The target is a T9SS type A sorting domain-containing protein from Barnesiella intestinihominis: MRIYPTTVSGELFVCGAESPIYICNLAGHIVSIIDTTEEITVVDMSRLVAGVYLVRTGDKVVRLVKL

The starting binder is a nanobody (VHH) of 122 residues: QVQLVESGGGVVQAGGSLRLSCAASGSISSNALMAWYRQAPGNVRRLVAAISASGSFINYEDSVRGRFTISRDNAENTVSLQMNSLKPEDTAIYYCNVQDAAPGNSKATSSWGQGTQVTVSS

The predicted pose of the binder on its target:
């Protein structure tokens, strides 16, 4: 799994994810659950509060900064 | 509802070039990802290239990187694929794809064209 960008204000592009994609805050709460669509999944991050998040799919986790 | 119309496919000799074009009609989001996929005989449909609305995100399959160039015209809602140095392995039906961003706890939508045949002969 790869994400772009790793510092995001609007759209997040998630490549090679297993469905579902979990976006979690650092407290461990799931704040979004997204089903994959195609080989790239586009996630609208614009409504999330600024902070550090974890993007989790299957056994893989990637850190993300929301501006 | 979005309708996608591909054009520009055909038969070309190895080493040649083709340019595919796809026009989206109807409503697409200003943030939509536009992409080209291809399906070779006996295989599943695979991503070839994708481009974000701003152009800040562009992704290519490794086998086409450096040979294919994706571009889009947001005023015309058109995505194009310039295919250079074509190989017989590039023979496939090429499909245009448009995806809207998934908000929160919802599924993104995905729309497909009917496909255009590209045949590269040796």
């Amino acid at each position: 799994m790869r994400i772009y960008p790793t510092t995001v204000s609007g759209e997040l592009f998630v490549c090679g994810a297993e469905s579902p994609i979990y976006i979690c805050n650092l407290a461990g709460h799931i704040v979004s659950i997204i089903d994959t669509t195609e080989e790239i999944t586009v996630v609208d991050m614009s409504r999330l509060v600024a902070g550090v998040y974890l993007v989790r799919t299957g056994d893989k986790v990637v850190r993300l900064v929301k501006l | 509802q979005v309708q996608l119309v591909e054009s520009g496919g055909g038969v070309v000799q190895a080493g040649g070039s083709l340019r595919l074009s796809c026009a989206a009609s109807g409503s697409i989001s200003s943030n939509a990802l536009m992409a080209w996929y291809r399906q070779a005989p006996g295989n599943v449909r695979r991503l070839v290239a994708a481009i974000s609305a701003s152009g800040s995100f562009i992704n290519y399959e490794d086998s086409v990187r450096g040979r294919f160039t994706i571009s889009r015209d947001n005023a015309e809602n058109t995505v194009s694929l310039q295919m250079n140095s074509l190989k017989p392995e590039d023979t496939a039906i090429y499909y245009c794809n448009v995806q809207d961003a998934a908000p929160g706890n919802s599924k993104a939508t995905s729309s497909w064209g009917q496909g255009t045949q590209v045949t590269v002969s040796s």

The site spans several target strands and their adjoining loops. Target Tyr4, Phe13, Ile40 and Val42 form a largely hydrophobic surface, met chiefly by the binder's CDR1 and CDR2. Around it lie the target's acidic Glu11, Glu38, Glu39 and Asp44. Binder framework residues meet Glu38 and Glu39, while CDR3 follows the target from Thr37 to Asp44 and reaches Ile33. Numbering is sequential along each chain and follows no antibody scheme. All structures and binding outcomes here are computed, not measured.

Binder Leu33, in CDR1, rests against target Phe13, Ile40 and Val42. If L33R were adopted, would it be worth keeping for binding purposes?

No, predicted binding declines sharply, and the starting design remains the running best. The variant cannot be placed reliably on the target. A likely reason is that arginine brings a charge among three nonpolar side chains that cannot compensate for its lost water.

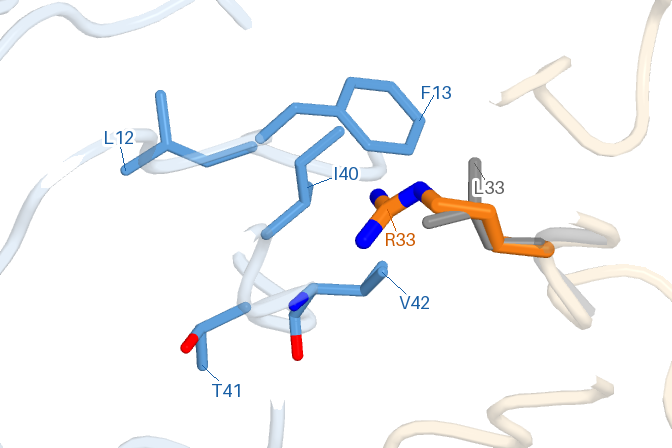
L33R laid onto the earlier pose near target Phe13, Ile40 and Val42, with the old side chain gray, the new one orange and target residues blue. The close-ups each come from a single predicted structure, whose polar contacts are dashed; the text follows the consensus of the predictions, so the two can differ.

Binder Ser56, in CDR2, hydrogen-bonds through its backbone to target Tyr4. What consequence does S56W have for binding?

Predicted binding becomes stronger, and this variant becomes the running best. Trp56 only grazes Tyr4, without the hydrogen bond. Elsewhere, binder Gln99 gains contact with target Thr41 and Val42 and a hydrogen bond to the Val42 backbone. Binder Gln99 and Ala108 let go of target Thr37, and binder Tyr37 loses its bond to the target Glu39 backbone. The benefit may therefore come from a resettled interface more than from the indole's own contact.

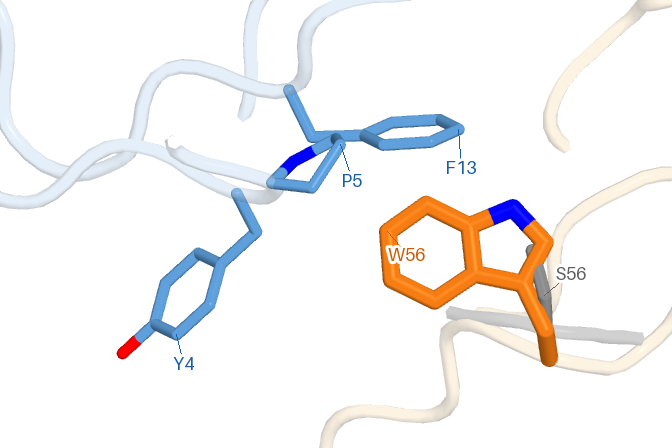
S56W beside target Tyr4, Pro5 and Phe13.

Binder Ala50, in CDR2, lies just within reach of target Ile40, while Ala101, in CDR3, sits against target Val42 and Asp44. Is A50Y together with A101P expected to increase affinity?

No, a large decrease is expected, and both mutations are dropped. No dependable bound arrangement emerges. Tyrosine may be too bulky for the space beside Ile40, and proline may distort the stretch of CDR3 that pairs with the target backbone, but their effects cannot be separated.

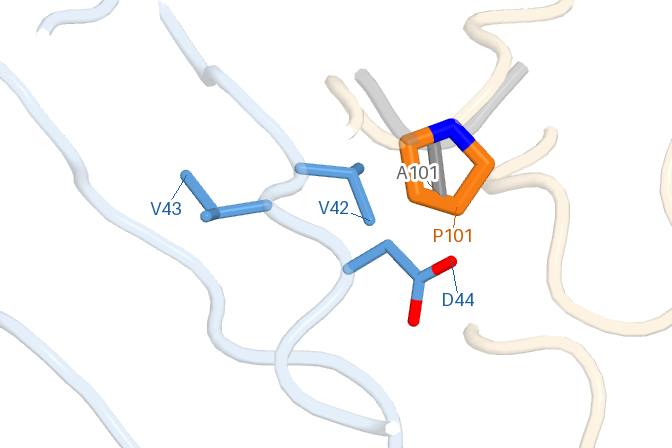
A101P beside target Val42, Val43 and Asp44.

Binder Phe57, in CDR2, nestles among target Tyr4, Phe13 and Ile40. Suppose F57R were swapped in. Would that be an upgrade for binding?

No, it is a severe predicted downgrade, so Phe57 stays. The binder's position on the target becomes uncertain. As at binder position 33, a charged, flexible side chain probably cannot stand in for a nonpolar one on this hydrophobic surface.

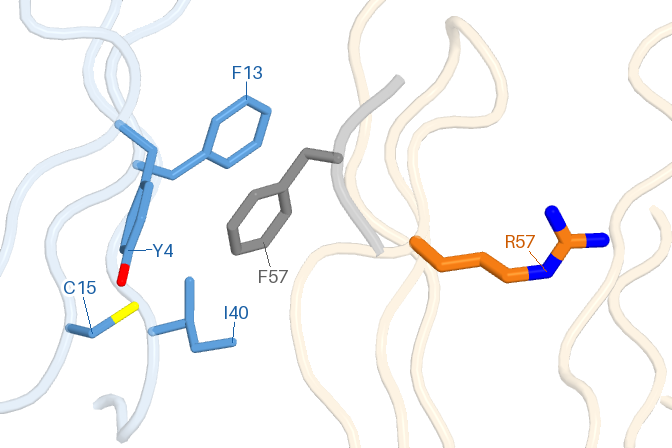
F57R laid onto the earlier pose, with target Tyr4, Phe13, Cys15 and Ile40.

Binder Ser106, in CDR3, forms backbone-to-backbone hydrogen bonds with target Ile33 and Asp35 in the running best. How would S106N change the interaction?

It is predicted to weaken it greatly, and serine is retained. There is no trustworthy complex from which to read new contacts. Asparagine has the same backbone groups, so its larger side chain may crowd the pairing or favor a different loop shape.

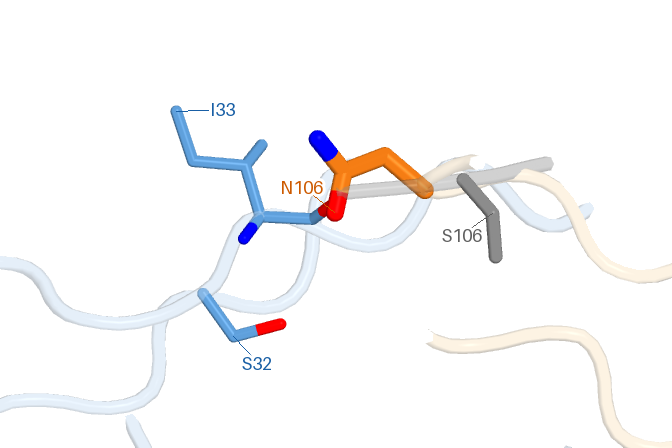
S106N beside target Ser32 and Ile33.

Binder Asp100, in CDR3, makes only glancing contact with target Val42. Is D100E a gain-of-affinity mutation?

Yes, computed affinity improves, and D100E joins S56W in the running best. Glutamate keeps the negative charge and adds a methylene group, yet it too only skims Val42. The contacts do not explain the gain.

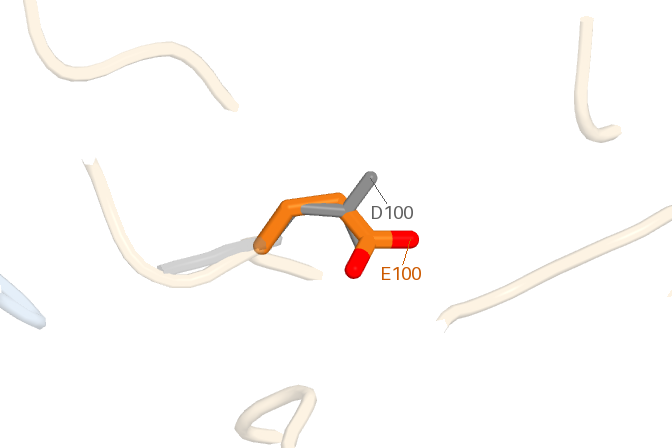
D100E, with no target residue close enough to be drawn.

Binder Ser110, in CDR3, hydrogen-bonds to target Glu38 through both its backbone and its hydroxyl. If S110V were adopted, would it be worth keeping?

No, modelled binding declines, and the running best stands. Val110 touches Glu38 but makes neither hydrogen bond. Binder Tyr37 also loses contact with target Glu39, binder Gln99 with target Glu38, and binder Asn105 loses its backbone bond to target Ser32. A branched, nonpolar side chain seems a poor substitute for a small hydrogen-bond donor beside this carboxylate.

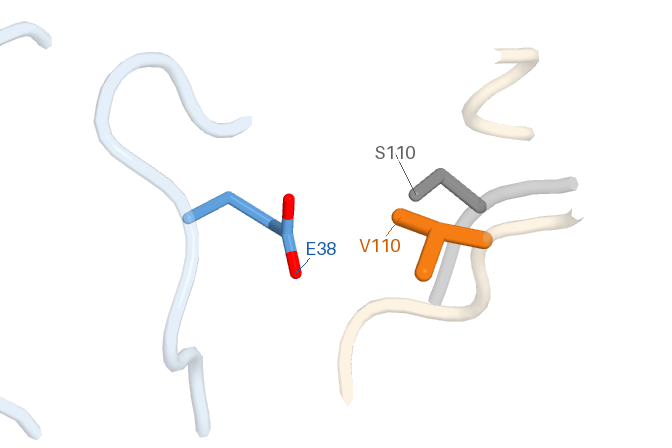
S110V beside target Glu38.

Binder Thr109, also in CDR3, merely brushes target Glu38. What consequence does T109A have for binding?

Essentially none is predicted, and the mutation is not carried forward. Ala109 has the same marginal contact with Glu38, which suggests that threonine's hydroxyl and methyl groups contribute little to the interface.

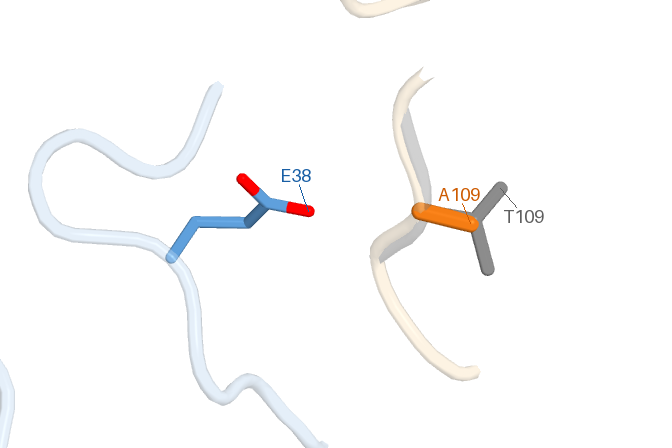
T109A beside target Glu38.

Binder Ser110 still holds target Glu38 by backbone and side-chain hydrogen bonds. Is S110T, which keeps a hydroxyl and adds a methyl group, expected to increase affinity?

No, a steep decrease is expected, so serine stays. Thr110 lies against Glu38 without either bond, while binder Gln99 loses contact with target Glu38 and binder Ala101 with target Asp44. Threonine and valine both branch at the beta carbon, which may spoil the bonding geometry even when a hydroxyl is available. Why threonine fares worse than valine is unclear.

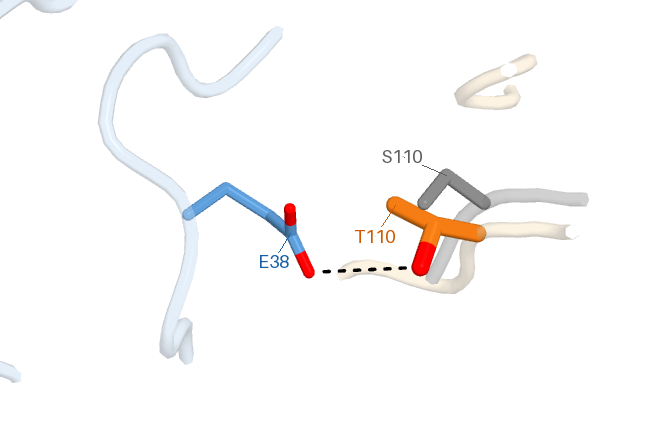
S110T beside target Glu38.

Binder Asn59, in CDR2, leans on target Ile40. Suppose N59R were swapped in. Would that be an upgrade?

No, the prediction is more of a wash, and Asn59 is kept. Arg59 maintains the Ile40 contact and also reaches target Tyr4, to no evident benefit. This position may tolerate arginine better than binder positions 33 and 57 because the charged tip can remain in water.

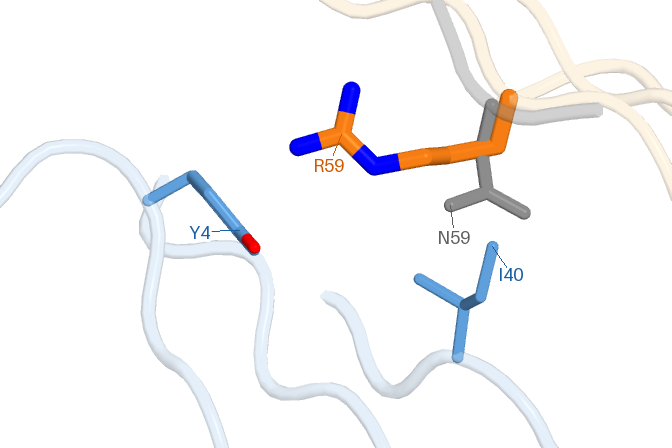
N59R beside target Tyr4 and Ile40.

Binder Phe57 contacts target Tyr4, Phe13 and Ile40, and Lys107, in CDR3, lies against target Asp35. How would F57Y together with K107R change the interaction?

The pair is predicted to weaken it substantially and is set aside. Both new side chains keep their predecessors' partners, but binder Gln99 no longer rests on target Val42, and binder Ser110 loses its backbone bond to target Glu38. Tyrosine's hydroxyl might be awkward to accommodate on the hydrophobic surface, though this variant alone cannot assign the blame.

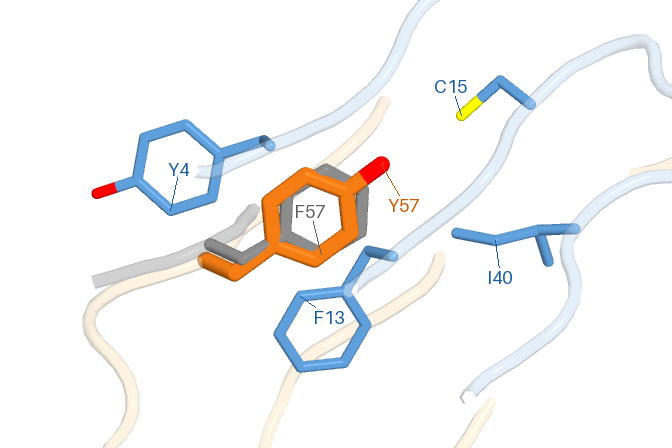
F57Y among target Tyr4, Phe13, Cys15 and Ile40.

Binder Asn105, in CDR3, bonds through its backbone to target Ser32, and through both backbone and side chain to the backbone of target Ile33. Is N105W a gain-of-affinity mutation?

Yes, predicted affinity improves, and N105W enters the running best alongside S56W and D100E. Trp105 preserves the bonds made by the binder backbone, while its side chain bonds to the backbone of target Val31 instead of Ile33. It also spreads across target Ile30, Val31, Ser32 and Ile33. The indole probably suits this stretch by offering a broad nonpolar face while still donating a hydrogen bond.

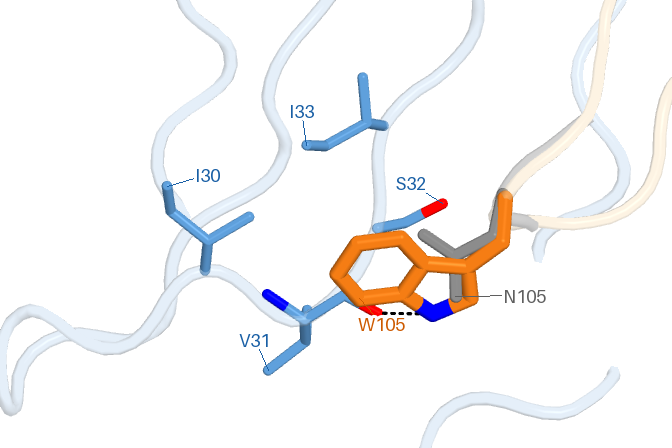
N105W beside target Ile30, Val31, Ser32 and Ile33.

Binder Asn31, in CDR1, touches and hydrogen-bonds to target Glu11, and binder Ser110 bonds to target Glu38. If N31D and S110H were adopted together, would they be worth keeping?

No, predicted binding falls a long way, and neither is kept. The variant finds no convincing placement. Aspartate could repel Glu11, and histidine could be too large to reproduce serine's bonds to Glu38. Either or both may be responsible.

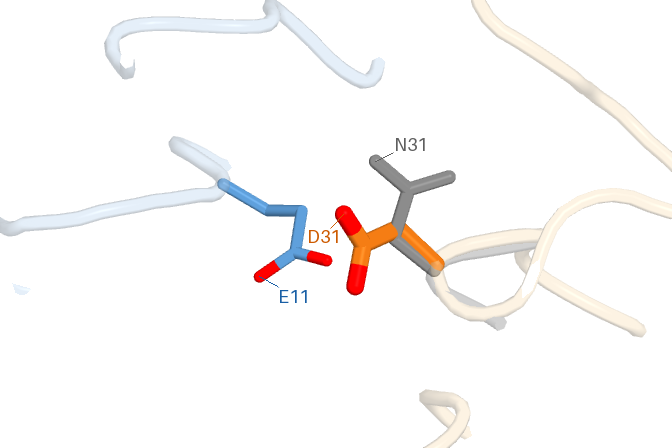
N31D laid onto the earlier pose, beside target Glu11.

Binder Phe57 sits among target Tyr4, Phe13 and Ile40, and binder Ala101 meets target Val42 and Asp44. What consequence does F57M combined with A101L have for binding?

Modelled binding becomes much weaker, leaving the running best unchanged. The bound structure is too uncertain to show new contacts. Both replacements are hydrophobic, so shape is a plausible cause: methionine lacks the flat ring, and leucine may push CDR3 away from the target strand. Neither is tested alone.

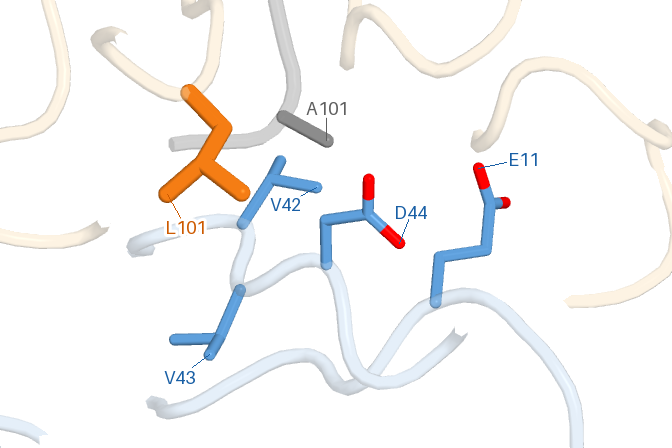
A101L near target Glu11, Val42, Val43 and Asp44.

Binder Leu33 fits against target Phe13, Ile40 and Val42, while the backbone of binder Ser106 pairs with target Ile33 and Asp35. Is L33Y with S106R expected to increase affinity?

No, a major decrease is expected, and both are discarded. No well-defined complex results. Each mutation enlarges a residue that lies close to the target, so crowding is possible at either site, in keeping with the earlier L33R and S106N results.

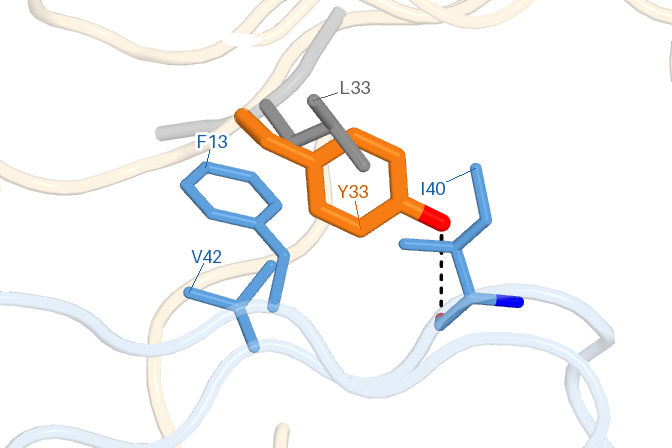
L33Y beside target Phe13, Ile40 and Val42.

Binder Asn31 hydrogen-bonds to target Glu11, and binder Ala50 scarcely reaches target Ile40. Suppose N31R and A50V were swapped in. Would that be an upgrade?

No, it is a large computed downgrade, and the pair is left behind. Arg31 still touches Glu11 but trades that hydrogen bond for a salt bridge to target Asp44 and a bond to target Ser46. Val50 now presses on Ile40, while binder Asn59 loses its Ile40 contact and binder Tyr37 parts from target Glu39. The new interactions may come at the expense of the existing fit, though the contacts do not clearly account for so large a loss.

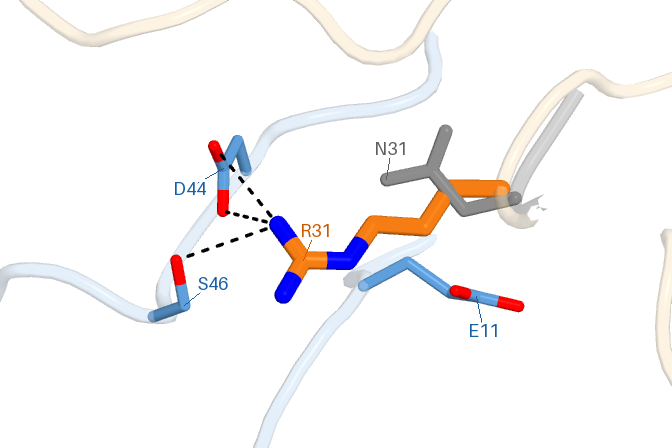
N31R near target Glu11, Asp44 and Ser46.

In CDR3, binder Gly104 lightly touches target Ser32 and Ile33, and binder Lys107 rests on target Asp35. How would G104L together with K107R change the interaction?

They are predicted to strengthen it, and both join the running best. Leu104 settles against target Ser32 and Leu48, and Arg107 stays on Asp35, although binder Trp105 loses its backbone pairing with target Ile33. Added hydrophobic contact with Leu48 is a plausible source of the gain, but neither mutation is isolated. That Arg107 is tolerated here casts suspicion on F57Y in the earlier pair.

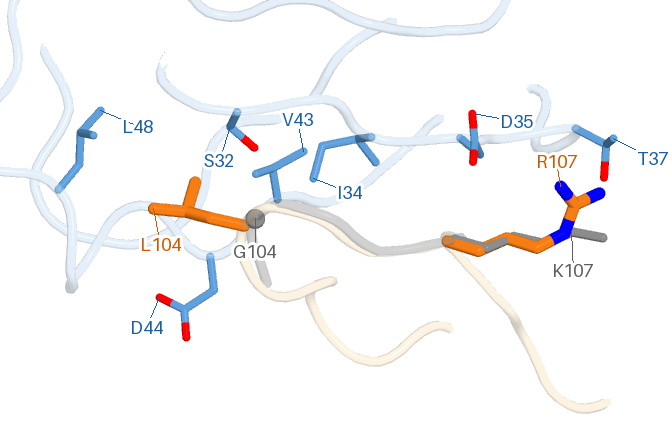
G104L and K107R, with target residues including Ser32, Asp35 and Leu48.

The best design overall carries S56W, D100E, G104L, N105W and K107R. It is predicted to bind far better than the start, with a confidently modelled interface, and its sequence is: QVQLVESGGGVVQAGGSLRLSCAASGSISSNALMAWYRQAPGNVRRLVAAISASGWFINYEDSVRGRFTISRDNAENTVSLQMNSLKPEDTAIYYCNVQEAAPLWSRATSSWGQGTQVTVSS

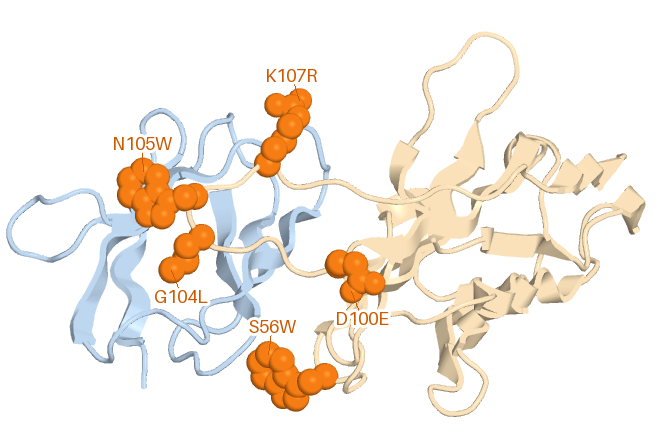
The whole final complex, with the target pale blue, the binder pale orange and side chains that differ from the start as orange spheres.

The predictions favor a binder that covers target Tyr4, Phe13, Ile40 and Val42 with well-fitted nonpolar side chains, namely leucine at binder position 33 and phenylalanine at 57. Beside the target's acids, they favor compact, neutral hydrogen-bond donors: binder Asn31 for Glu11 and binder Ser110 for Glu38. CDR3 supplies extensive bonding to the target backbone through Gln99, Ala102, Ser106 and Ala108, and appears to do best with positions 101 and 106 kept small.

Extra bulk is favored around this core. Binder Trp105 covers target Ile30 through Ile33, binder Trp56 ends up against target Pro5, and binder Leu104, introduced with Arg107, reaches target Leu48. Glutamate is preferred to aspartate at binder position 100 for no visible reason, while the mutations tried at 59 and 109 matter little. The predictions argue against arginine at binder positions 33 and 57, asparagine at 106 and beta-branching at 110. With less certainty, because the evidence comes from paired mutations, they also discourage a charge at 31 and larger residues at 50 or 101.